Side-chain replacements in a nanobody designed against a Planctomycetaceae antibiotic biosynthesis monooxygenase

The binder covers a helical stretch of the target, the loop that follows it and part of the neighbouring strands. The target is an antibiotic biosynthesis monooxygenase from Planctomycetaceae, possibly one domain of it, and the binder is a 120-residue nanobody. All structures and changes in binding are computed, and none is confirmed by measurement.

Target sequence: MIYVNVLLTVREAADVPEIRQLLQKQGELSRAEPGCLRFEVYQSKNDSKVFILNEHWESQTALDAHRLAEAYTTIYVPRVLPRVDRVPHPSGLVQ

Starting nanobody: QVQLVESGGGLVQAGGSLRLSCAASGSISSFPIIGWYRQAPGKQREVVATSVNERRTYYADSVKGRFTISRDNDKNTVDLQMNNLKPEDTADYYCRAFEFTGGYDITGYWGQGTQVTVSS

Numbering runs sequentially along each chain and follows no antibody scheme. Every replacement is made in the binder and judged against the parent sequence, the best design up to that point.

The first trial changes Ile33 to Thr in CDR1, and the predicted outcome is a large decline in binding. Isoleucine rests against target Tyr72, Thr73 and Val77, whereas the threonine variant cannot be placed reliably on the target. A short polar side chain probably suits this largely nonpolar patch poorly.

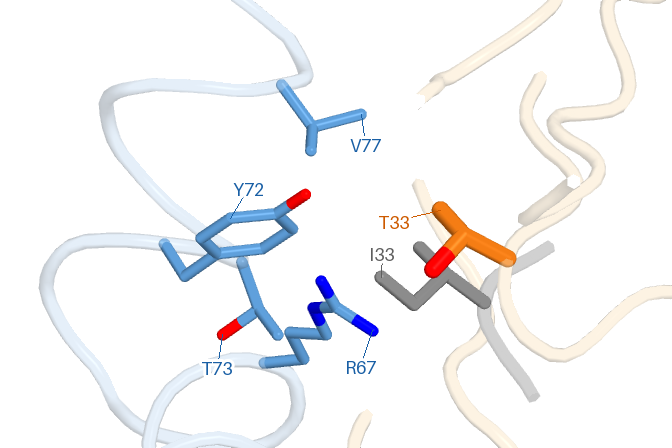
Ile33 to Thr, with the old side chain gray, the new one orange and target Arg67, Tyr72, Thr73 and Val77 blue. Each close-up shows one of several predicted models, with close polar atoms joined by dashes; the text follows the consensus of the predictions, so the two can differ.

Following Asp105 to Phe in CDR3, predicted binding is worse. The backbone hydrogen bond to target Arg67 survives, but a salt bridge to target Arg86 gives way to contact with target Pro88. The added nonpolar packing apparently does not compensate, and Asp105 stays.

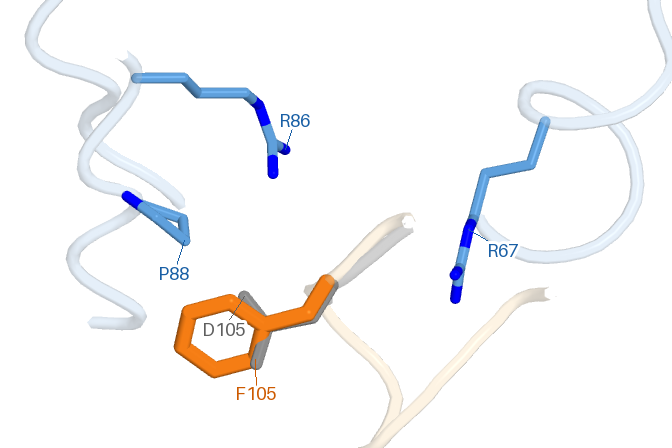
Asp105 to Phe, with target Arg67, Arg86 and Pro88.

With Arg96 to Thr, Phe100 to Leu and Gly103 to Pro, all in CDR3, the binder is predicted to bind less strongly. Pro103 makes a backbone hydrogen bond to target Arg67, but position 100 loses target Leu68 and binder Asp105 loses its salt bridge. No single replacement can be blamed.

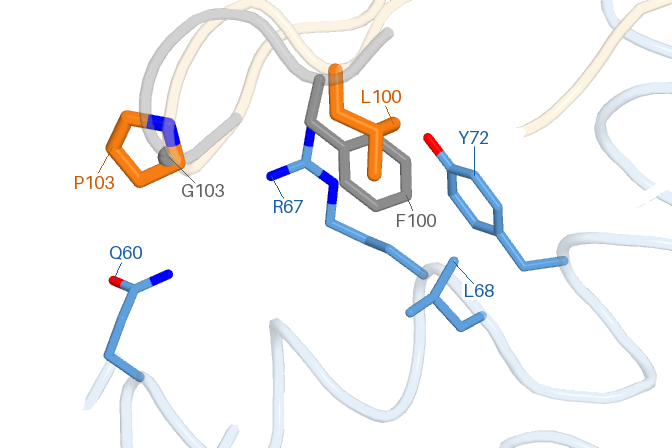
Phe100 to Leu and Gly103 to Pro, with target Gln60, Arg67 and Leu68.

Gly103 to Leu alone is expected to improve binding. Glycine only grazes the target, while leucine lies against target Gln60 and plausibly buries more of the helix surface. Binder Asp105 again loses its salt bridge, which therefore appears dispensable. Leu103 enters the parent sequence.

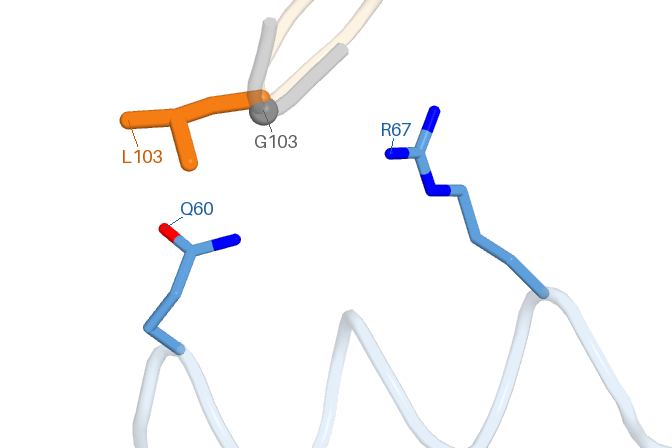
Gly103 to Leu, with target Gln60 and Arg67.

The next trial changes Tyr58 to Asp in CDR2, and the computed outcome is an improvement. Both side chains touch target Thr74, but binder Arg56 now hydrogen-bonds to target Thr73. The smaller, acidic residue may help position that arginine. Asp58 is carried forward.

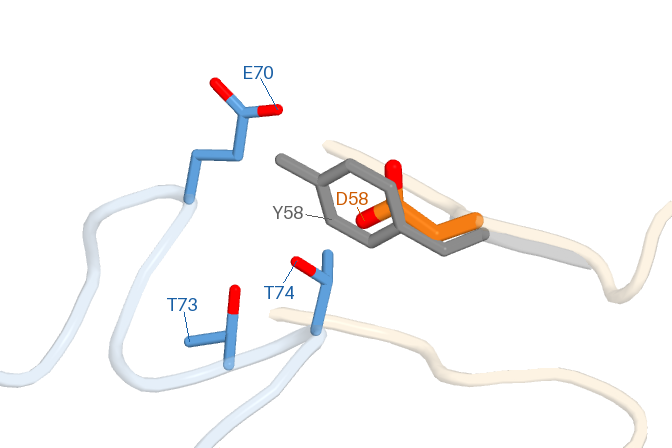
Tyr58 to Asp, with target Glu70, Thr73 and Thr74.

After Arg96 to Asn, Tyr104 to Pro and Ile106 to Leu in CDR3, modelled binding is far worse. Position 104 trades target Leu63 for Pro88, and position 106 trades target Tyr72 for Leu81. Binder Leu103 also loses a backbone hydrogen bond to target Arg67, suggesting that the loop sits differently.

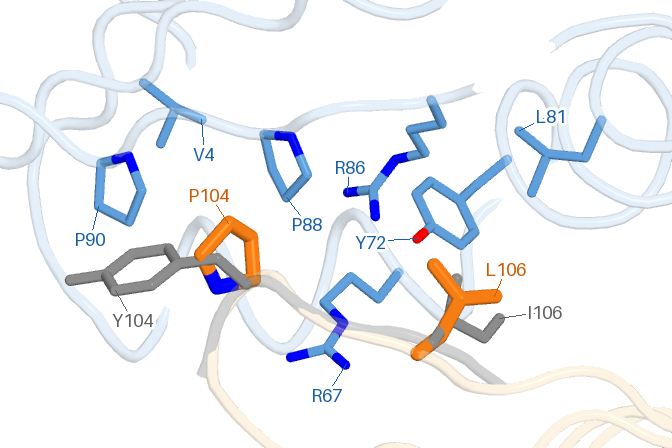
Tyr104 to Pro and Ile106 to Leu, with target Val4, Tyr72, Leu81 and Pro88.

Given Val52 to Ile in CDR2, the binder is predicted to bind about as strongly as before. Position 52 keeps target Thr73 but leaves Leu68, and binder Ile33 loses target Tyr72. In apparent compensation, binder Tyr37 hydrogen-bonds to the backbone of target Pro78, and binder Ile106 reaches target Val77. The parent sequence is unchanged.

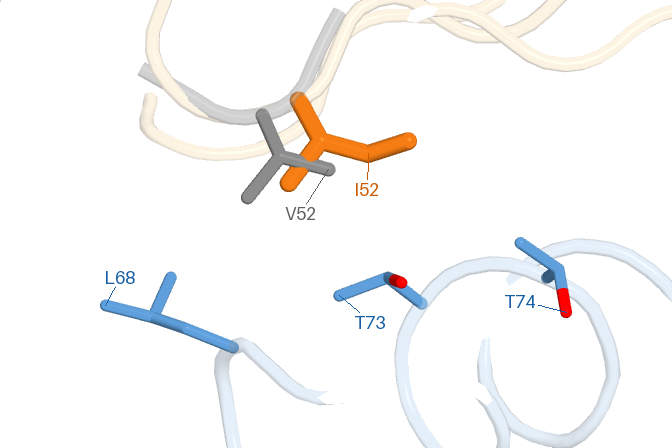
Val52 to Ile, with target Leu68, Thr73 and Thr74.

Ile33 to Val is expected to weaken binding. One carbon shorter, valine retains target Thr73 and Val77 but misses Tyr72, and binder Val52 loses target Leu68. The penalty is milder than for the similarly shaped threonine, which suggests that nonpolar surface matters here.

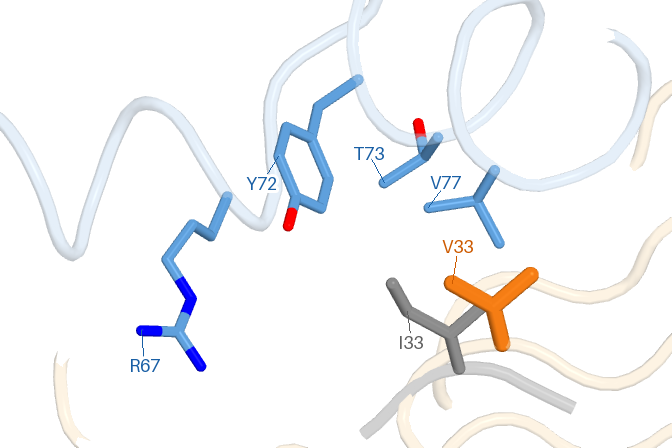
Ile33 to Val, with target Tyr72, Thr73 and Val77.

Another CDR2 trial changes Asn53 to Gln, with essentially no change in predicted binding. The longer amide turns a glancing contact with target Leu68 into a fuller one. This brings no evident benefit, and the replacement is not kept.

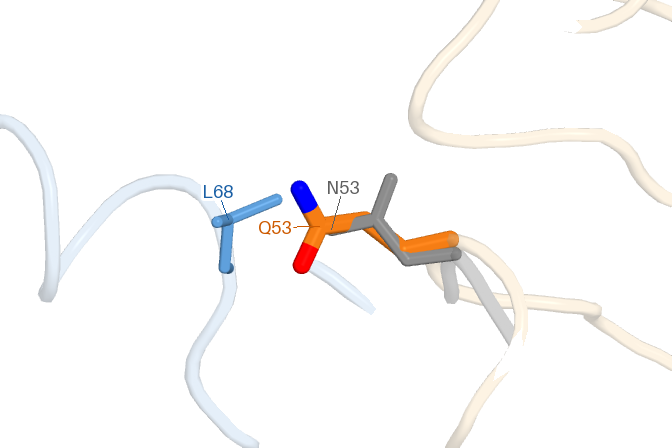
Asn53 to Gln, with target Leu68.

Following Tyr104 to Trp, Ile106 to Val and Gly108 to Ser in CDR3, computed binding is far worse. Tryptophan adds contacts with target Ile2 and Pro88, and binder Asp105 regains its salt bridge. However, Val106 scarcely reaches target Tyr72, binder Ile33 loses it, and Ser108 makes no lasting contact. Looser packing around that tyrosine may outweigh the gains.

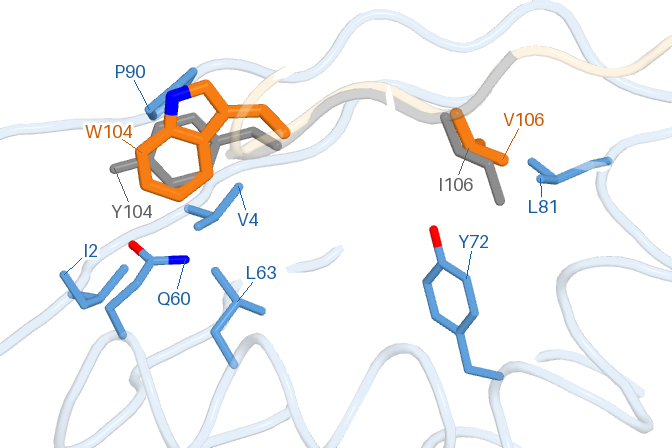
Tyr104 to Trp and Ile106 to Val, with target Ile2, Val4, Leu63 and Tyr72.

With Tyr104 to Trp alone, the binder is predicted to bind less strongly. The larger ring keeps target Val4 and Pro90 but loses Leu63, so tyrosine seems the better fit between strands and helix. The steeper decline in the preceding trial implies a further cost from its other replacements.

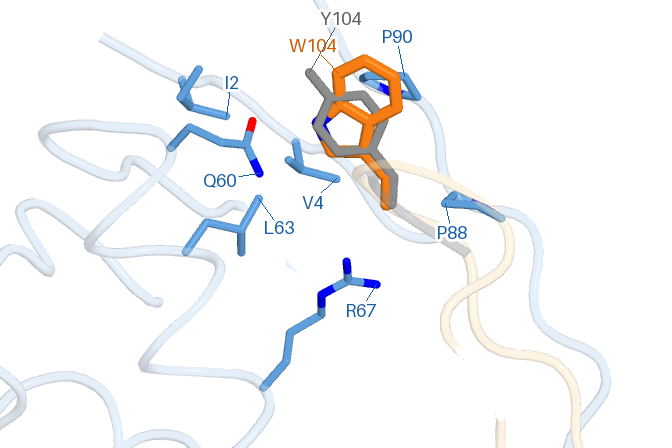
Tyr104 to Trp, with target Val4, Leu63 and Pro90.

Pro32 to Ser in CDR1 is expected to weaken binding. Either residue merely brushes target Leu68, although neighbouring binder Ile33 loses target Tyr72. The direct contacts explain little, and proline's rigidity may help hold the loop in shape.

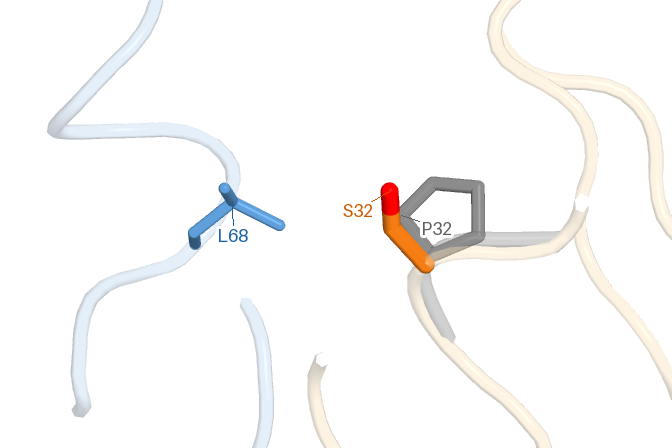
Pro32 to Ser, with target Leu68.

Ile33 to Ala, Phe100 to Ile and Gly102 to Arg are made together, and the predicted outcome is a large decline. In the parent sequence these positions meet target Arg67, Leu68, Tyr72, Thr73 and Val77. The variant has no dependable bound arrangement, so the loss cannot be traced to particular contacts.

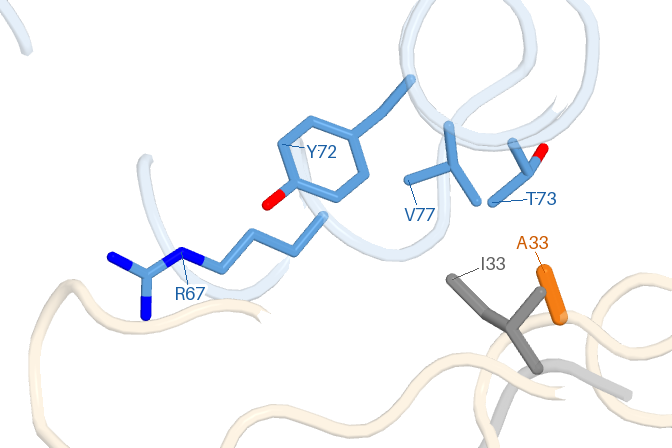
Ile33 to Ala, with target Tyr72, Thr73 and Val77.

After Phe98 to Tyr, Phe100 to Tyr and Ile106 to Arg in CDR3, modelled binding is far worse. The tyrosines hydrogen-bond to target Tyr72 and Arg67, respectively, but Arg106 finds no stable partner, and binder Gly102 and Leu103 lose their backbone bonds to target Arg67. The new polar contacts seem a poor exchange for the original fit.

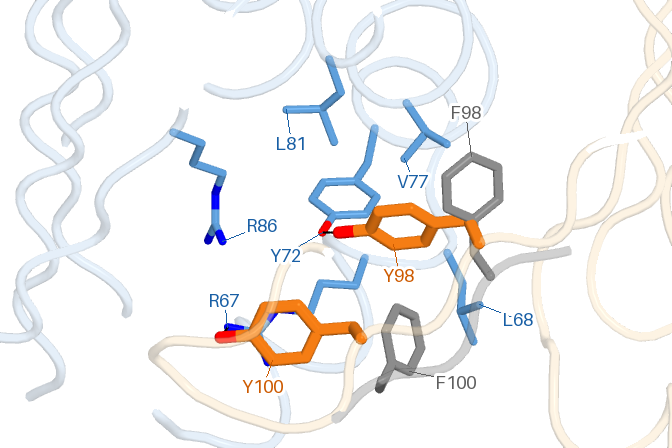
Phe98 to Tyr and Phe100 to Tyr, with target Arg67, Tyr72 and Val77.

With Arg96 to Lys, Phe100 to Leu and Ile106 to Tyr, the binder is predicted to bind much less strongly. Position 100 loses target Leu68, position 106 shifts from target Tyr72 to Leu81, and Lys96 makes no lasting contact. The salt bridge from binder Asp105 returns without rescuing the design.

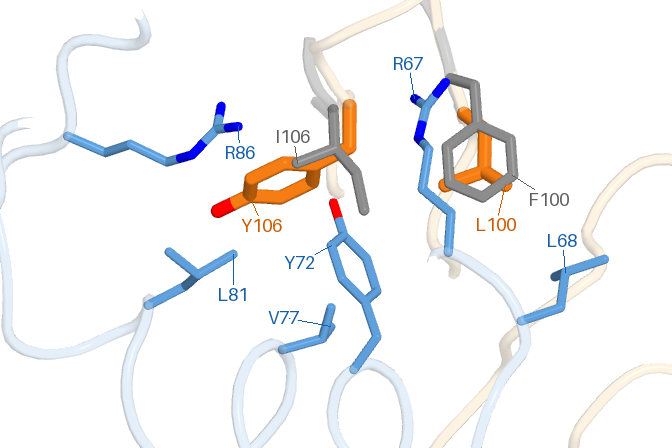
Phe100 to Leu and Ile106 to Tyr, with target Leu68, Tyr72 and Leu81.

Together, Val52 to Ile, Arg56 to Ile and Ile106 to Val are expected to weaken binding greatly. In CDR2, Ile56 cannot make arginine's hydrogen bonds to target Thr73 and the Leu68 backbone, while Val106 largely withdraws from target Tyr72. Since Val52 to Ile is neutral alone, the other two are the likelier causes.

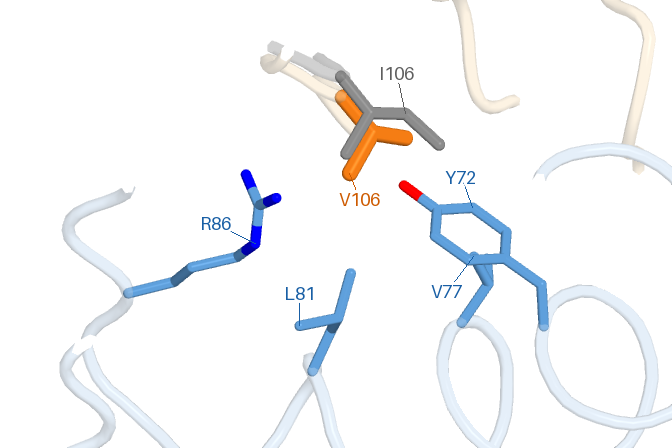
Ile106 to Val, with target Tyr72, Val77 and Leu81.

The next trial changes Ile33 to Glu, and computed binding declines. As with valine, target Thr73 and Val77 stay in contact and Tyr72 is lost. Glutamate's methylene groups may supply some packing, which could explain why it fares better than threonine despite its charge.

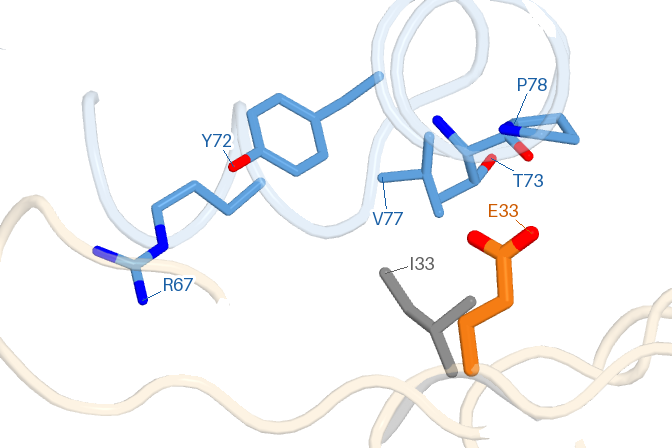
Ile33 to Glu, with target Tyr72, Thr73 and Val77.

Following Val52 to Ile, Asn53 to Ile and Arg96 to Lys, predicted binding is better than for the parent sequence. Ile53 gives target Leu68 a nonpolar partner as position 52 leaves it, while Lys96 only skims target Pro82. Binder Tyr37 gains contact with that proline and a hydrogen bond to the target Pro78 backbone, and binder Ile106 reaches target Val77. Binder Ile33 loses target Tyr72 and binder Leu103 loses target Gln60, so neither contact seems essential. The gain cannot be assigned to one replacement, and all three are carried forward.

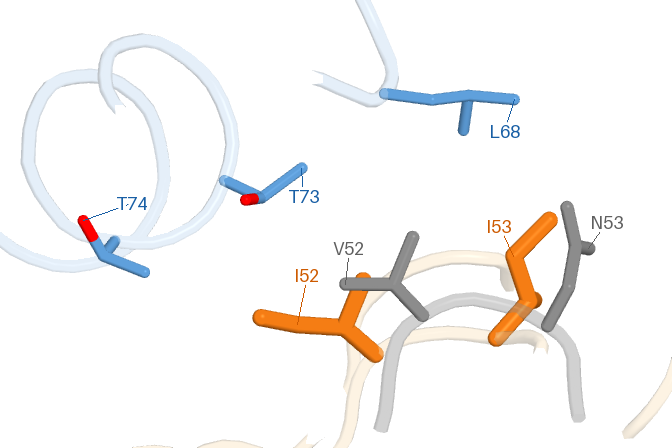
Val52 to Ile and Asn53 to Ile, with target Leu68, Thr73 and Thr74.

Given Arg56 to Tyr, Phe100 to Leu and Asp105 to Ser, the binder is predicted to bind far less strongly. Ser105 preserves the backbone bond to target Arg67, but Tyr56 lacks both of arginine's hydrogen bonds and Leu100 misses target Leu68. Either loss could contribute, and the parent sequence stands.

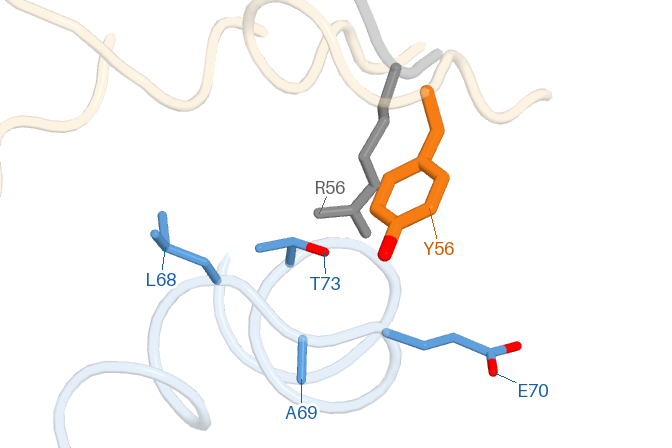
Arg56 to Tyr, with target Leu68, Glu70 and Thr73.

The best design overall carries Val52 to Ile, Asn53 to Ile, Tyr58 to Asp, Arg96 to Lys and Gly103 to Leu. It is predicted to bind far better than the starting nanobody, through a confidently modelled interface.

Final nanobody: QVQLVESGGGLVQAGGSLRLSCAASGSISSFPIIGWYRQAPGKQREVVATSIIERRTDYADSVKGRFTISRDNDKNTVDLQMNNLKPEDTADYYCKAFEFTGLYDITGYWGQGTQVTVSS

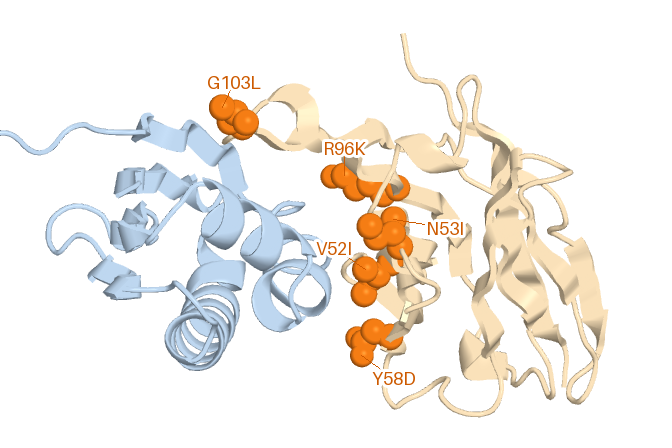
The final complex, with the target pale blue, the binder pale orange and side chains that differ from the start as orange spheres.

The predictions favor nonpolar cover over target Tyr72, Thr73, Val77 and Leu81, supplied by binder Ile33, Phe98 and Ile106, with framework Tyr37 and Val47 against target Pro78. In CDR3 they favor Phe100 against target Arg67 and Leu68, leucine at 103, Tyr104 among target Val4, Leu63 and Pro90, and backbone hydrogen bonds to target Arg67 and Arg86. In CDR2 they favor a hydrogen-bonding Arg56 beside a small acidic Asp58, and isoleucines at 52 and 53 in combination with Lys96. The evidence for positions 56, 98, 100 and 106 comes only from contacts and combined replacements. The predictions argue against shorter or polar residues at 33, serine at 32, tryptophan at 104 and phenylalanine at 105, and against giving up close packing for extra hydrogen bonds or a salt bridge to target Arg86.